A phenylalanine on a helix, beside a strand rich in lysine, marked the site we are going to look at. It belonged to our target, an inositol monophosphatase family protein from Arcobacteraceae.

Here was the target sequence: MENITKAIIKSNLEIVEYIKNSLKEDDFTYTKQIGFGGDNSLKIDIFFEDIFIKNLKDFGNIFSEECGFIDNKKDITFIIDPLDGSNNFLSNIPYFGTSVAVKKSDEIIAGFVANMANKTLIYRSLDDEIKYFCLENKKEFQRIEHNSSKVAVFERGYKYPNICKNIDDKNVKFRVLGATALSLANARDFLFVIFKGDLREFDVEAGLFISRDLYIKKEEDIIFVTKYKEQFSIFKEIIKDF

And here was the starting minibinder, 72 residues long: KKYSEDDIEDLLDDEYENVSEEAFEKYNTPDYRKVTLYYYNPKTGYRYLLEYFVNRKTGEVIPVRRKKLSKR

Predicted complex (target, then binder):
């Protein structure tokens, strides 16, 4: 795990450096081909994916949103979203990044989610506490934990007006932030996080693993995450979609 | 023993084996929804990963996996 962690950190450092110093107009254009995950791929999505492939292929297989599965004959598989929040990236909304889950024997054993706008990597391995790494100064750091936030996140919430109404009926302010892996990984900062839609591994597995010390309910098309037992106790009222 | 989603602590406390892949496929059908739950049980002081299926018509819970995680 130590060498895998170093390789994932190295990949994120290369991506941060590229965003800072090397962006080109062409990076904001689509390839006109549909990636493995079903979306039209940005050229920069494929470029960031290639960074991960280059640095990780000696440690594991690759299962990535853009290229699908690459068999490197390893017992570890990296599940990669090379650009979570690509529409935010295109729109200069500072909430986008990368997501890597580490899978061994059908079990997720680590998760790594980077916010490329604030240059923070959050990550976790089995039986370890959450770690925070600053991609700018290349140092681990600690965050102040508090319970003062009352803001929820509902990813893809604009598609589900009944759930939006349920949240509003409870006088909860909420956001659709536009980067599912980032929101799931940072769920302890919010009152709760909801994602509803197609639960692809690239979107959810890293963030859920990082947040595994919280209350999580994952169903066929919905995830609910919160650090608060009282919010978890009423989740059915919140997510009811009549 | 029959379980419902209201019996979360019973699902955490009772002993059961993870099902085989063949038995897992029996419940991996449109008649059931799969649920993954991370839950802190204050009675034991441990966090748990629990996987189960729920019959869409009856609400019956079929527990398939339980994993005790690190104490927190």

Every structure and binding outcome here was predicted by computation, and none came from an assay.

That phenylalanine was the target's Phe232, and the strand ran from Tyr215 to Lys218. The binder laid its own first strand alongside, with Thr36 and Tyr38 making backbone hydrogen bonds to the target's Lys218 and Ile216. Each new design was made from the current lead, initially this starting binder, and compared with it.

Design 1, L37D, was predicted to bind more weakly. Leu37, on the binder's first strand, had rested against the target's Phe232 and Lys217; with aspartate, the binder could not be placed reliably. A short, charged side chain was probably a poor partner for an aromatic ring and the hydrocarbon stem of a lysine.

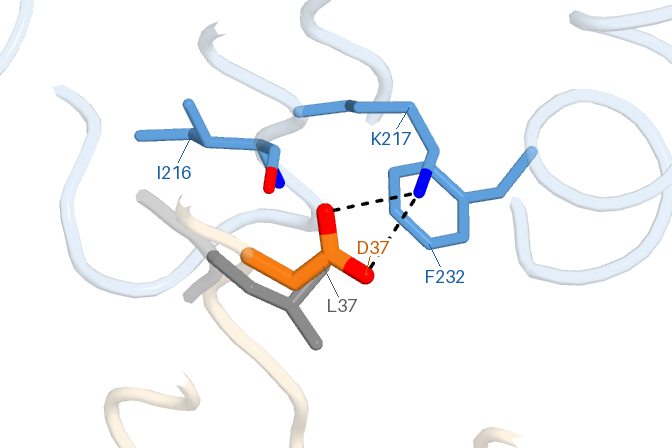
L37D is shown with the old side chain in gray, the new one in orange, and the target's Ile216, Lys217 and Phe232 in blue. Only one of the repeated predictions is pictured each time, with dashes for its possible hydrogen bonds; a bond that most other predictions lack is treated as absent in the text.

With K34N+L37S in design 2, predicted affinity decreased. The binder's Lys34 had only grazed target residues Lys218 to Glu220, whereas Leu37 had been well packed, and no dependable complex emerged. Small, polar serine was the likelier culprit, though the mutations were not separated.

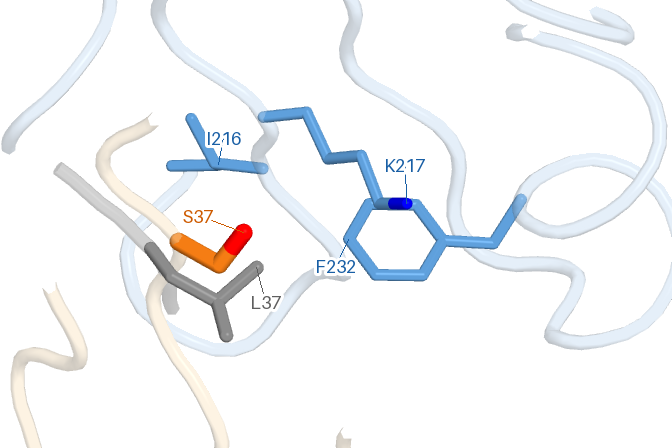
L37S is shown beside the target's Ile216, Lys217 and Phe232.

Design 3, K34T+Y38F, left predicted binding about the same. On the first strand, Thr34 stayed peripheral, while Phe38 kept the backbone bond and packing with the target's Ile216 but traded Arg212 for Lys218. Elsewhere, contacts with the target's Lys229 and Lys236 appeared, and a salt bridge to its Glu107 was among the losses. The tyrosine hydroxyl seemed dispensable, but neither mutation was kept.

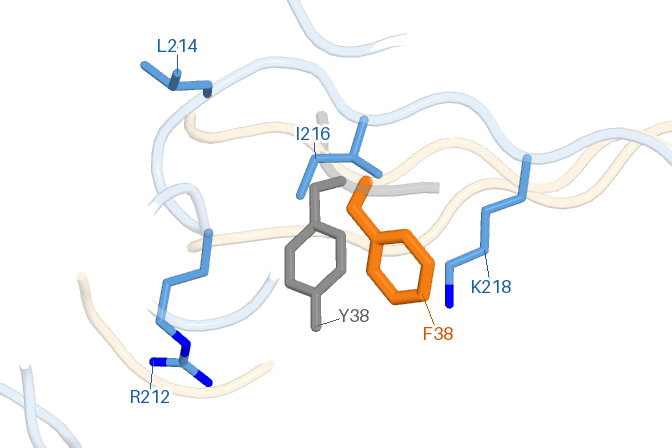
Y38F appears with the target's Arg212, Ile216 and Lys218.

In design 4, R33N+R56K was predicted to weaken binding. The binder's Arg33, on the first strand, and Arg56, in a loop, had formed salt bridges with the target's Glu219 and Glu220, respectively. Afterward, the binding arrangement was uncertain. Asparagine removed a charge and lysine offered fewer hydrogen bonds, so either could have mattered.

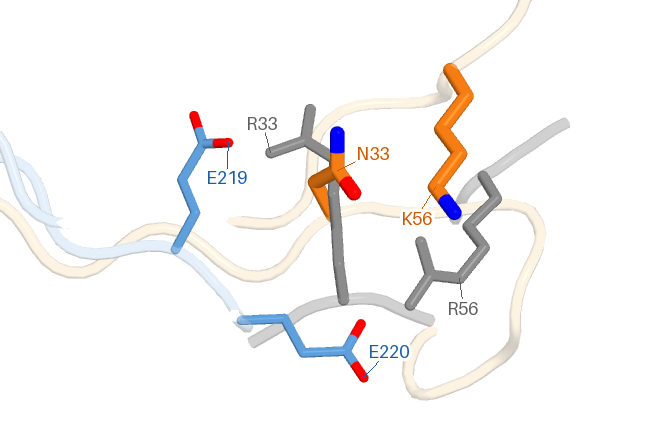
R33N+R56K is shown with the target's Glu219 and Glu220.

Design 5, S70R, made no appreciable difference to predicted affinity. On the binder's third strand, serine had brushed the target's Asp127, while the longer arginine lay against it and hydrogen-bonded to its backbone. Notice that an added contact did not guarantee a gain. The current lead stood.

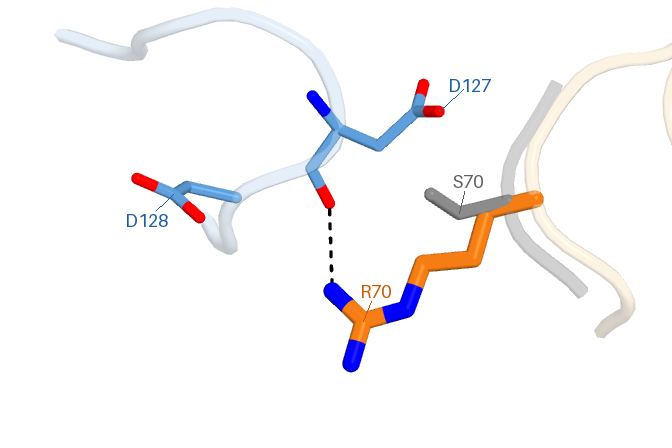
S70R appears near the target's Asp127 and Asp128.

Design 6, L37D+P42G, was less likely to bind, by the model. The binder gave up the leucine against the target's Lys217 and Phe232, along with a loop proline that skimmed Lys229, and it found no convincing placement. Since L37D had been harmful alone, we needed no effect of glycine to explain this.

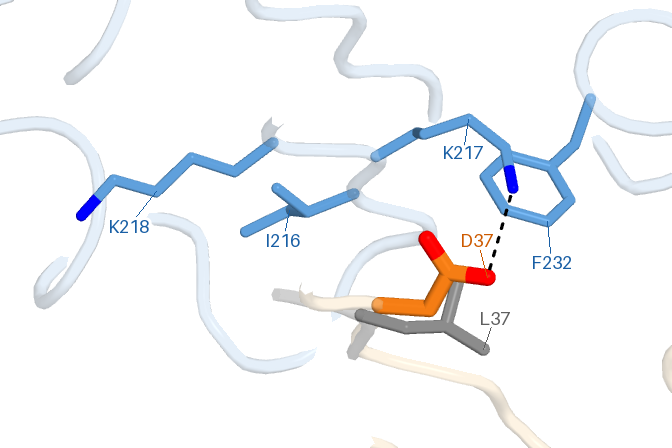
L37D is drawn with the target's Ile216, Lys217, Lys218 and Phe232.

With S70Y in design 7, predicted binding was essentially unchanged. A faint contact with the target's Asp127 became a faint contact with Arg212. The ring apparently found little to settle against on this fringe, and serine stayed.

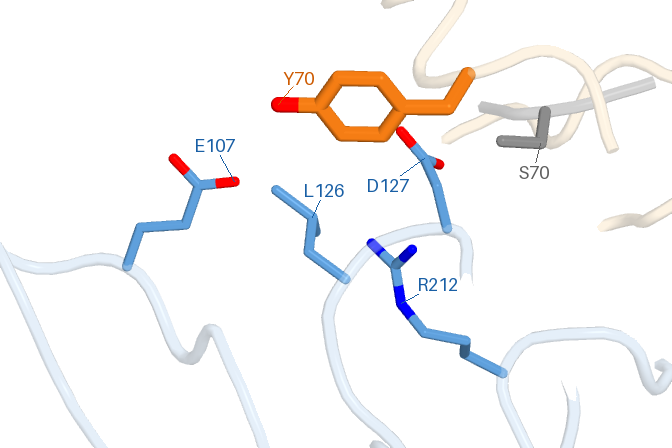
S70Y is shown among the target's Glu107, Leu126, Asp127 and Arg212.

Design 8, V61I, left predicted affinity where it was. Neither side chain at this third-strand position made lasting contact with the target, so the extra carbon presumably had nothing to offer the interface. It was not retained.

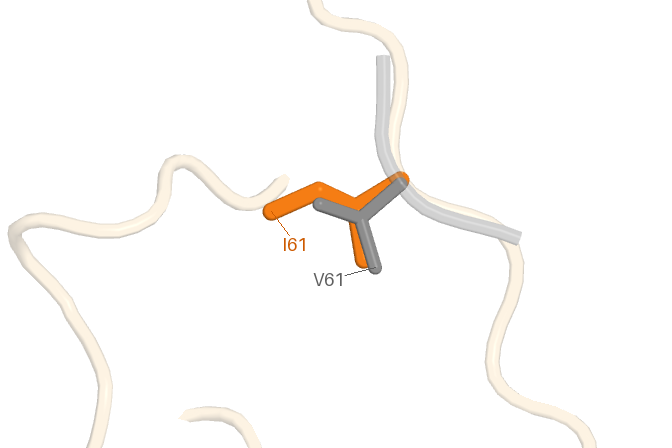
V61I is shown with no target residue close enough to draw.

Design 9, P42E, was predicted to bind more tightly and became the current lead. Like proline, the glutamate in this binder loop only brushed the target's Lys229, and the binder's Thr36 lost its packing against Lys218. Those contacts did not explain the gain, although longer-range attraction between glutamate and lysine was a plausible contributor.

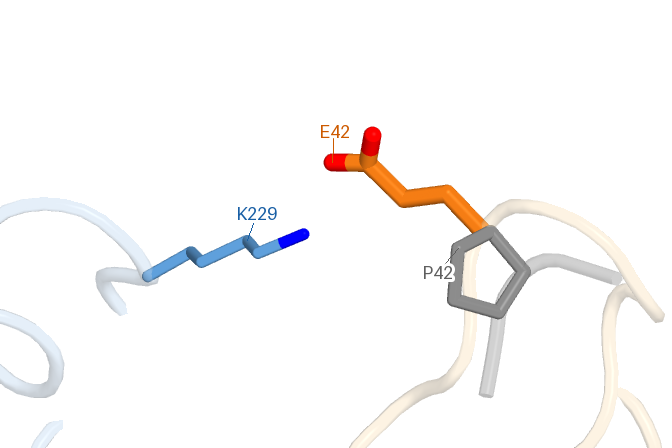
P42E appears beside the target's Lys229.

For design 10, Y39K+R65D, predicted affinity decreased sharply. The binder's Tyr39, on the first strand, had lain against the target's Tyr215, while Arg65, on the third, had scarcely reached Glu107. No reliable complex remained. Swapping an aromatic ring for a positive charge near a lysine-rich surface looked costly, but the charge reversal at position 65 might have contributed.

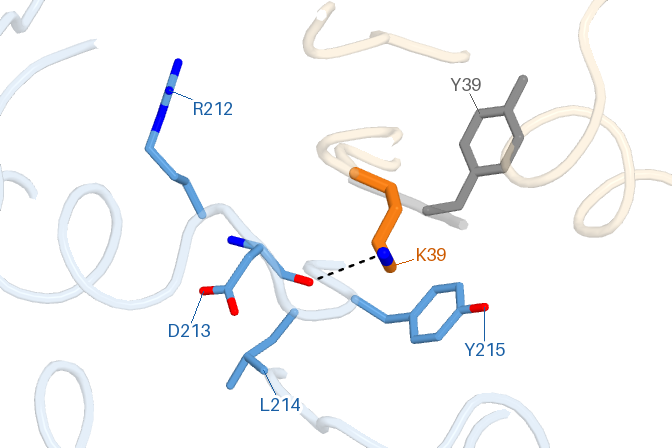
Y39K is shown with target residues Arg212 through Tyr215.

In design 11, K34L+Y40E had little effect on predicted binding and was not carried forward. On the first strand, Leu34 remained at the margin, and Glu40 leaned on the target's Tyr215 as tyrosine had. This suggested that position 40 could manage without a ring.

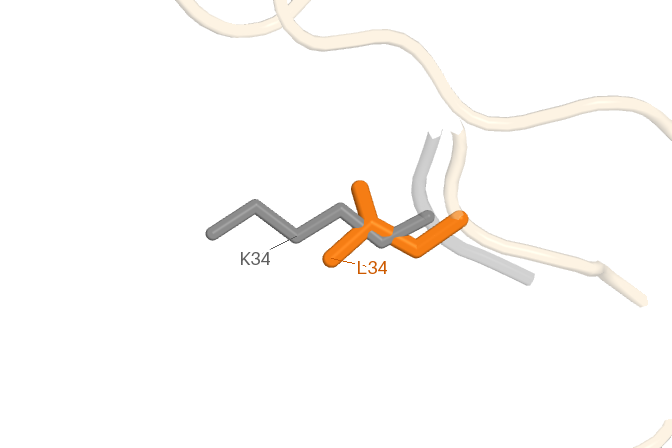
K34L is shown without any target residue in drawing range.

Design 12 introduced N41Y, and the modelled interface improved. Neither asparagine nor tyrosine, at the end of the binder's first strand, touched the target consistently, so the contacts gave no explanation. Tyrosine's preference for strand conformations might have steadied the binder. The current lead now carried N41Y+P42E.

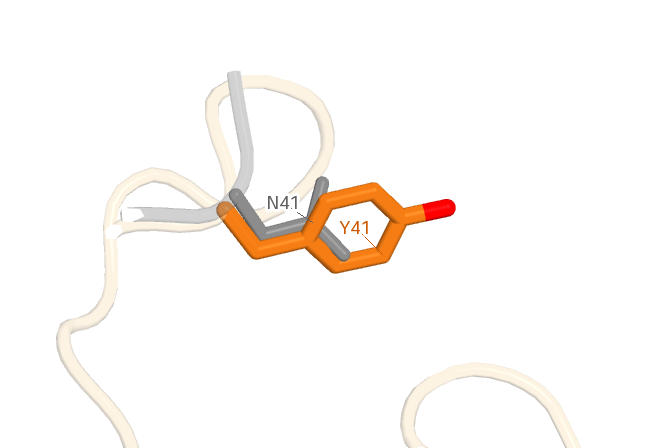
N41Y appears with no target residue near enough to include.

Design 13, L37A+Y39Q, was predicted to bind far more weakly. The binder's Leu37 and Tyr39 had shared the target's Phe232, with leucine also meeting Lys217 and tyrosine meeting Tyr215. With small alanine and polar glutamine, the binder had no trustworthy position. Together, the mutations probably dismantled a continuous hydrophobic patch.

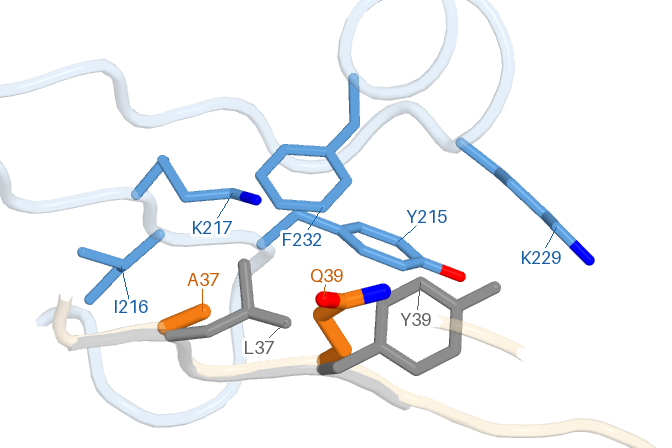
L37A+Y39Q is drawn with the target's Tyr215, Lys217, Lys229 and Phe232.

With Y38F+E42L in design 14, the modelled interface deteriorated. The binder's Phe38 preserved the contacts with the target's Arg212 and Ile216, and Leu42 still skimmed Lys229, so no lost contact accounted for it. Because Y38F had been tolerated in design 3, suspicion fell on the missing negative charge at position 42, though that change was not isolated.

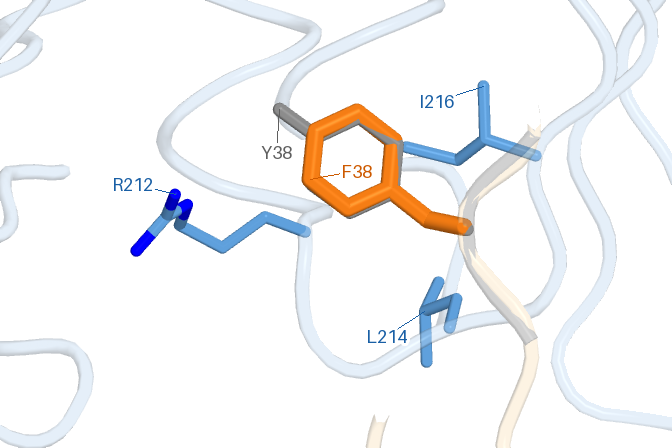
Y38F is shown beside the target's Arg212, Leu214 and Ile216.

Design 15, V35L+L37E, was predicted to weaken binding. On the first strand, Leu35 kept valine's contacts with the target's Lys217 and Glu219. Glu37 still met Lys217 and Phe232, and even formed a salt bridge to that lysine. The lysine also gained a hydrogen bond from the binder's Tyr52, but lost its bridge to the binder's Glu5. Exchanging salt bridges perhaps failed to repay the cost of holding a charge against phenylalanine, although the bulkier Leu35 could have shared the blame.

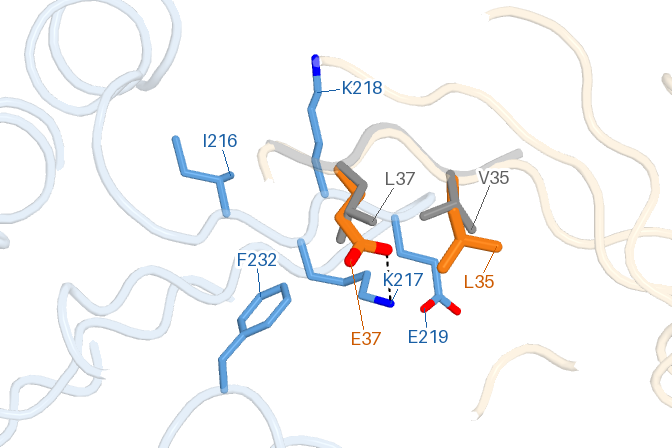
V35L+L37E appears with the target's Lys217, Glu219 and Phe232.

In design 16, Y39L decreased predicted affinity. Leucine still reached the target's Tyr215, but no longer Phe232. The binder's Leu37 also lost Phe232, its Tyr40 lost a backbone hydrogen bond to Tyr215, and its Glu9 lost a salt bridge to Lys229. Hydrophobicity alone seemed insufficient here; the larger ring probably helped seat the neighboring residues too.

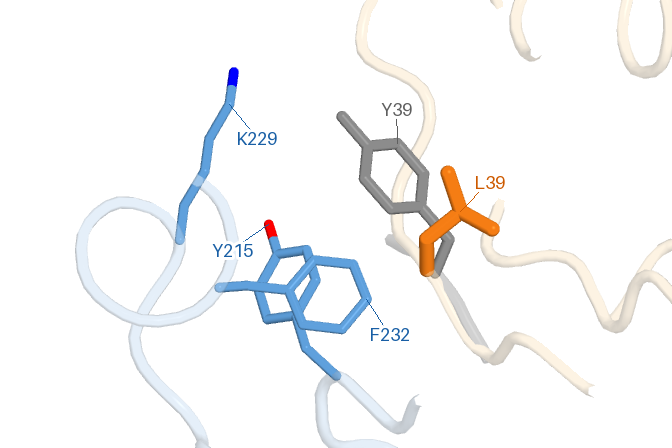
Y39L is shown among the target's Tyr215, Lys229 and Phe232.

Design 17, Y16F+R47N, was predicted to strengthen binding and became the current lead. Binder loop position 16 had no persistent target contact before or after. On the second strand, Asn47 kept arginine's packing against the target's Asp213 while removing a positive charge near the target's Arg124. The binder's Leu69 now rested on Arg212, its Arg72 hydrogen-bonded to the backbone of Asp213, and its Arg33 no longer crowded Lys217. Reduced repulsion was a reasonable explanation, but neither mutation was tried alone.

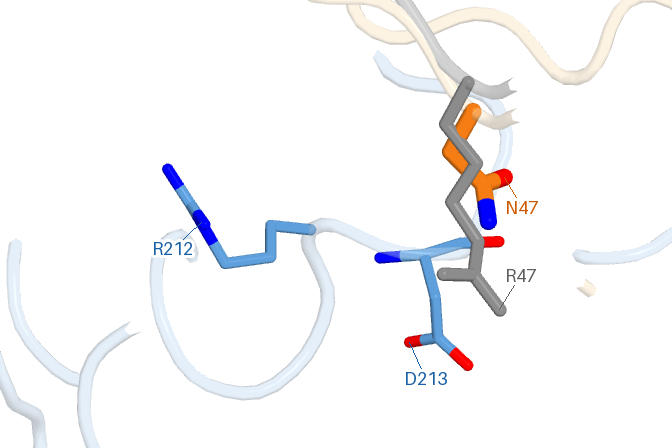
R47N is drawn beside the target's Arg212 and Asp213.

Design 18, R72L, was less likely to bind, by the model. The arginine at the binder's tail had donated a hydrogen bond to the backbone of the target's Asp213, whereas leucine made no lasting contact. Losing that donor probably explained the decline, and arginine stayed.

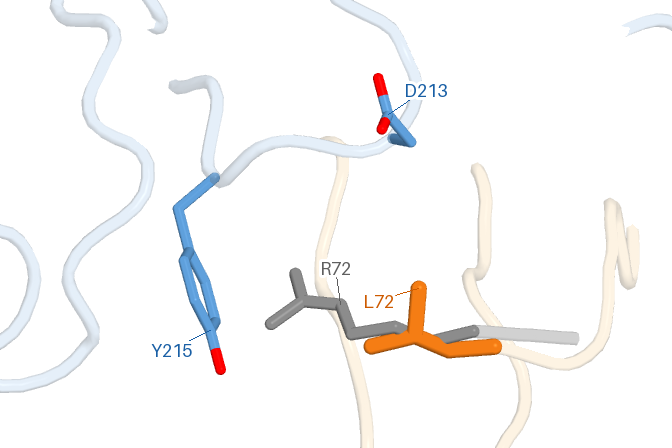
R72L appears with the target's Asp213 and Tyr215.

That left design 17 as the overall best. It carried Y16F+N41Y+P42E+R47N and was predicted to bind far more tightly than the starting binder, with a confidently modelled interface.

Here was its sequence: KKYSEDDIEDLLDDEFENVSEEAFEKYNTPDYRKVTLYYYYEKTGYNYLLEYFVNRKTGEVIPVRRKKLSKR

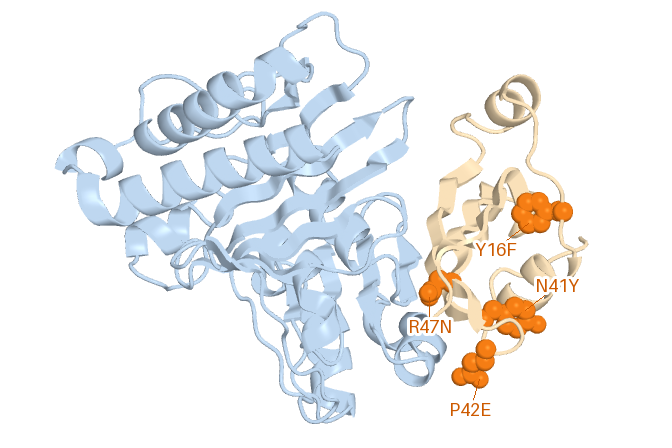
The whole final complex shows the target in pale blue, the binder in pale orange, and the side chains changed from the start as orange spheres.

So what did this target want? The predictions favored a binder strand paired with the target's Ile216 and Lys218 through the backbones of positions 36 and 38. That strand presented a hydrophobic leucine at 37 and an aromatic tyrosine at 39 to the target's Phe232, Lys217 and Tyr215. Every design that replaced either fared worse, making small, polar or charged residues there, and even leucine at 39, the choices to avoid.

Around that center, the predictions favored complementary polar groups: binder arginines at 33 and 56 facing the target's Glu219 and Glu220, glutamate at 42 near Lys229, and a hydrogen-bond donor at 72 for the backbone of Asp213. They also favored tyrosine at 41, for unclear reasons, and neutral asparagine at 47 together with phenylalanine at 16. Binder positions 34, 40, 61 and 70 were more forgiving. Overall, the predicted gains came from leaving the central packing intact and adjusting its surroundings.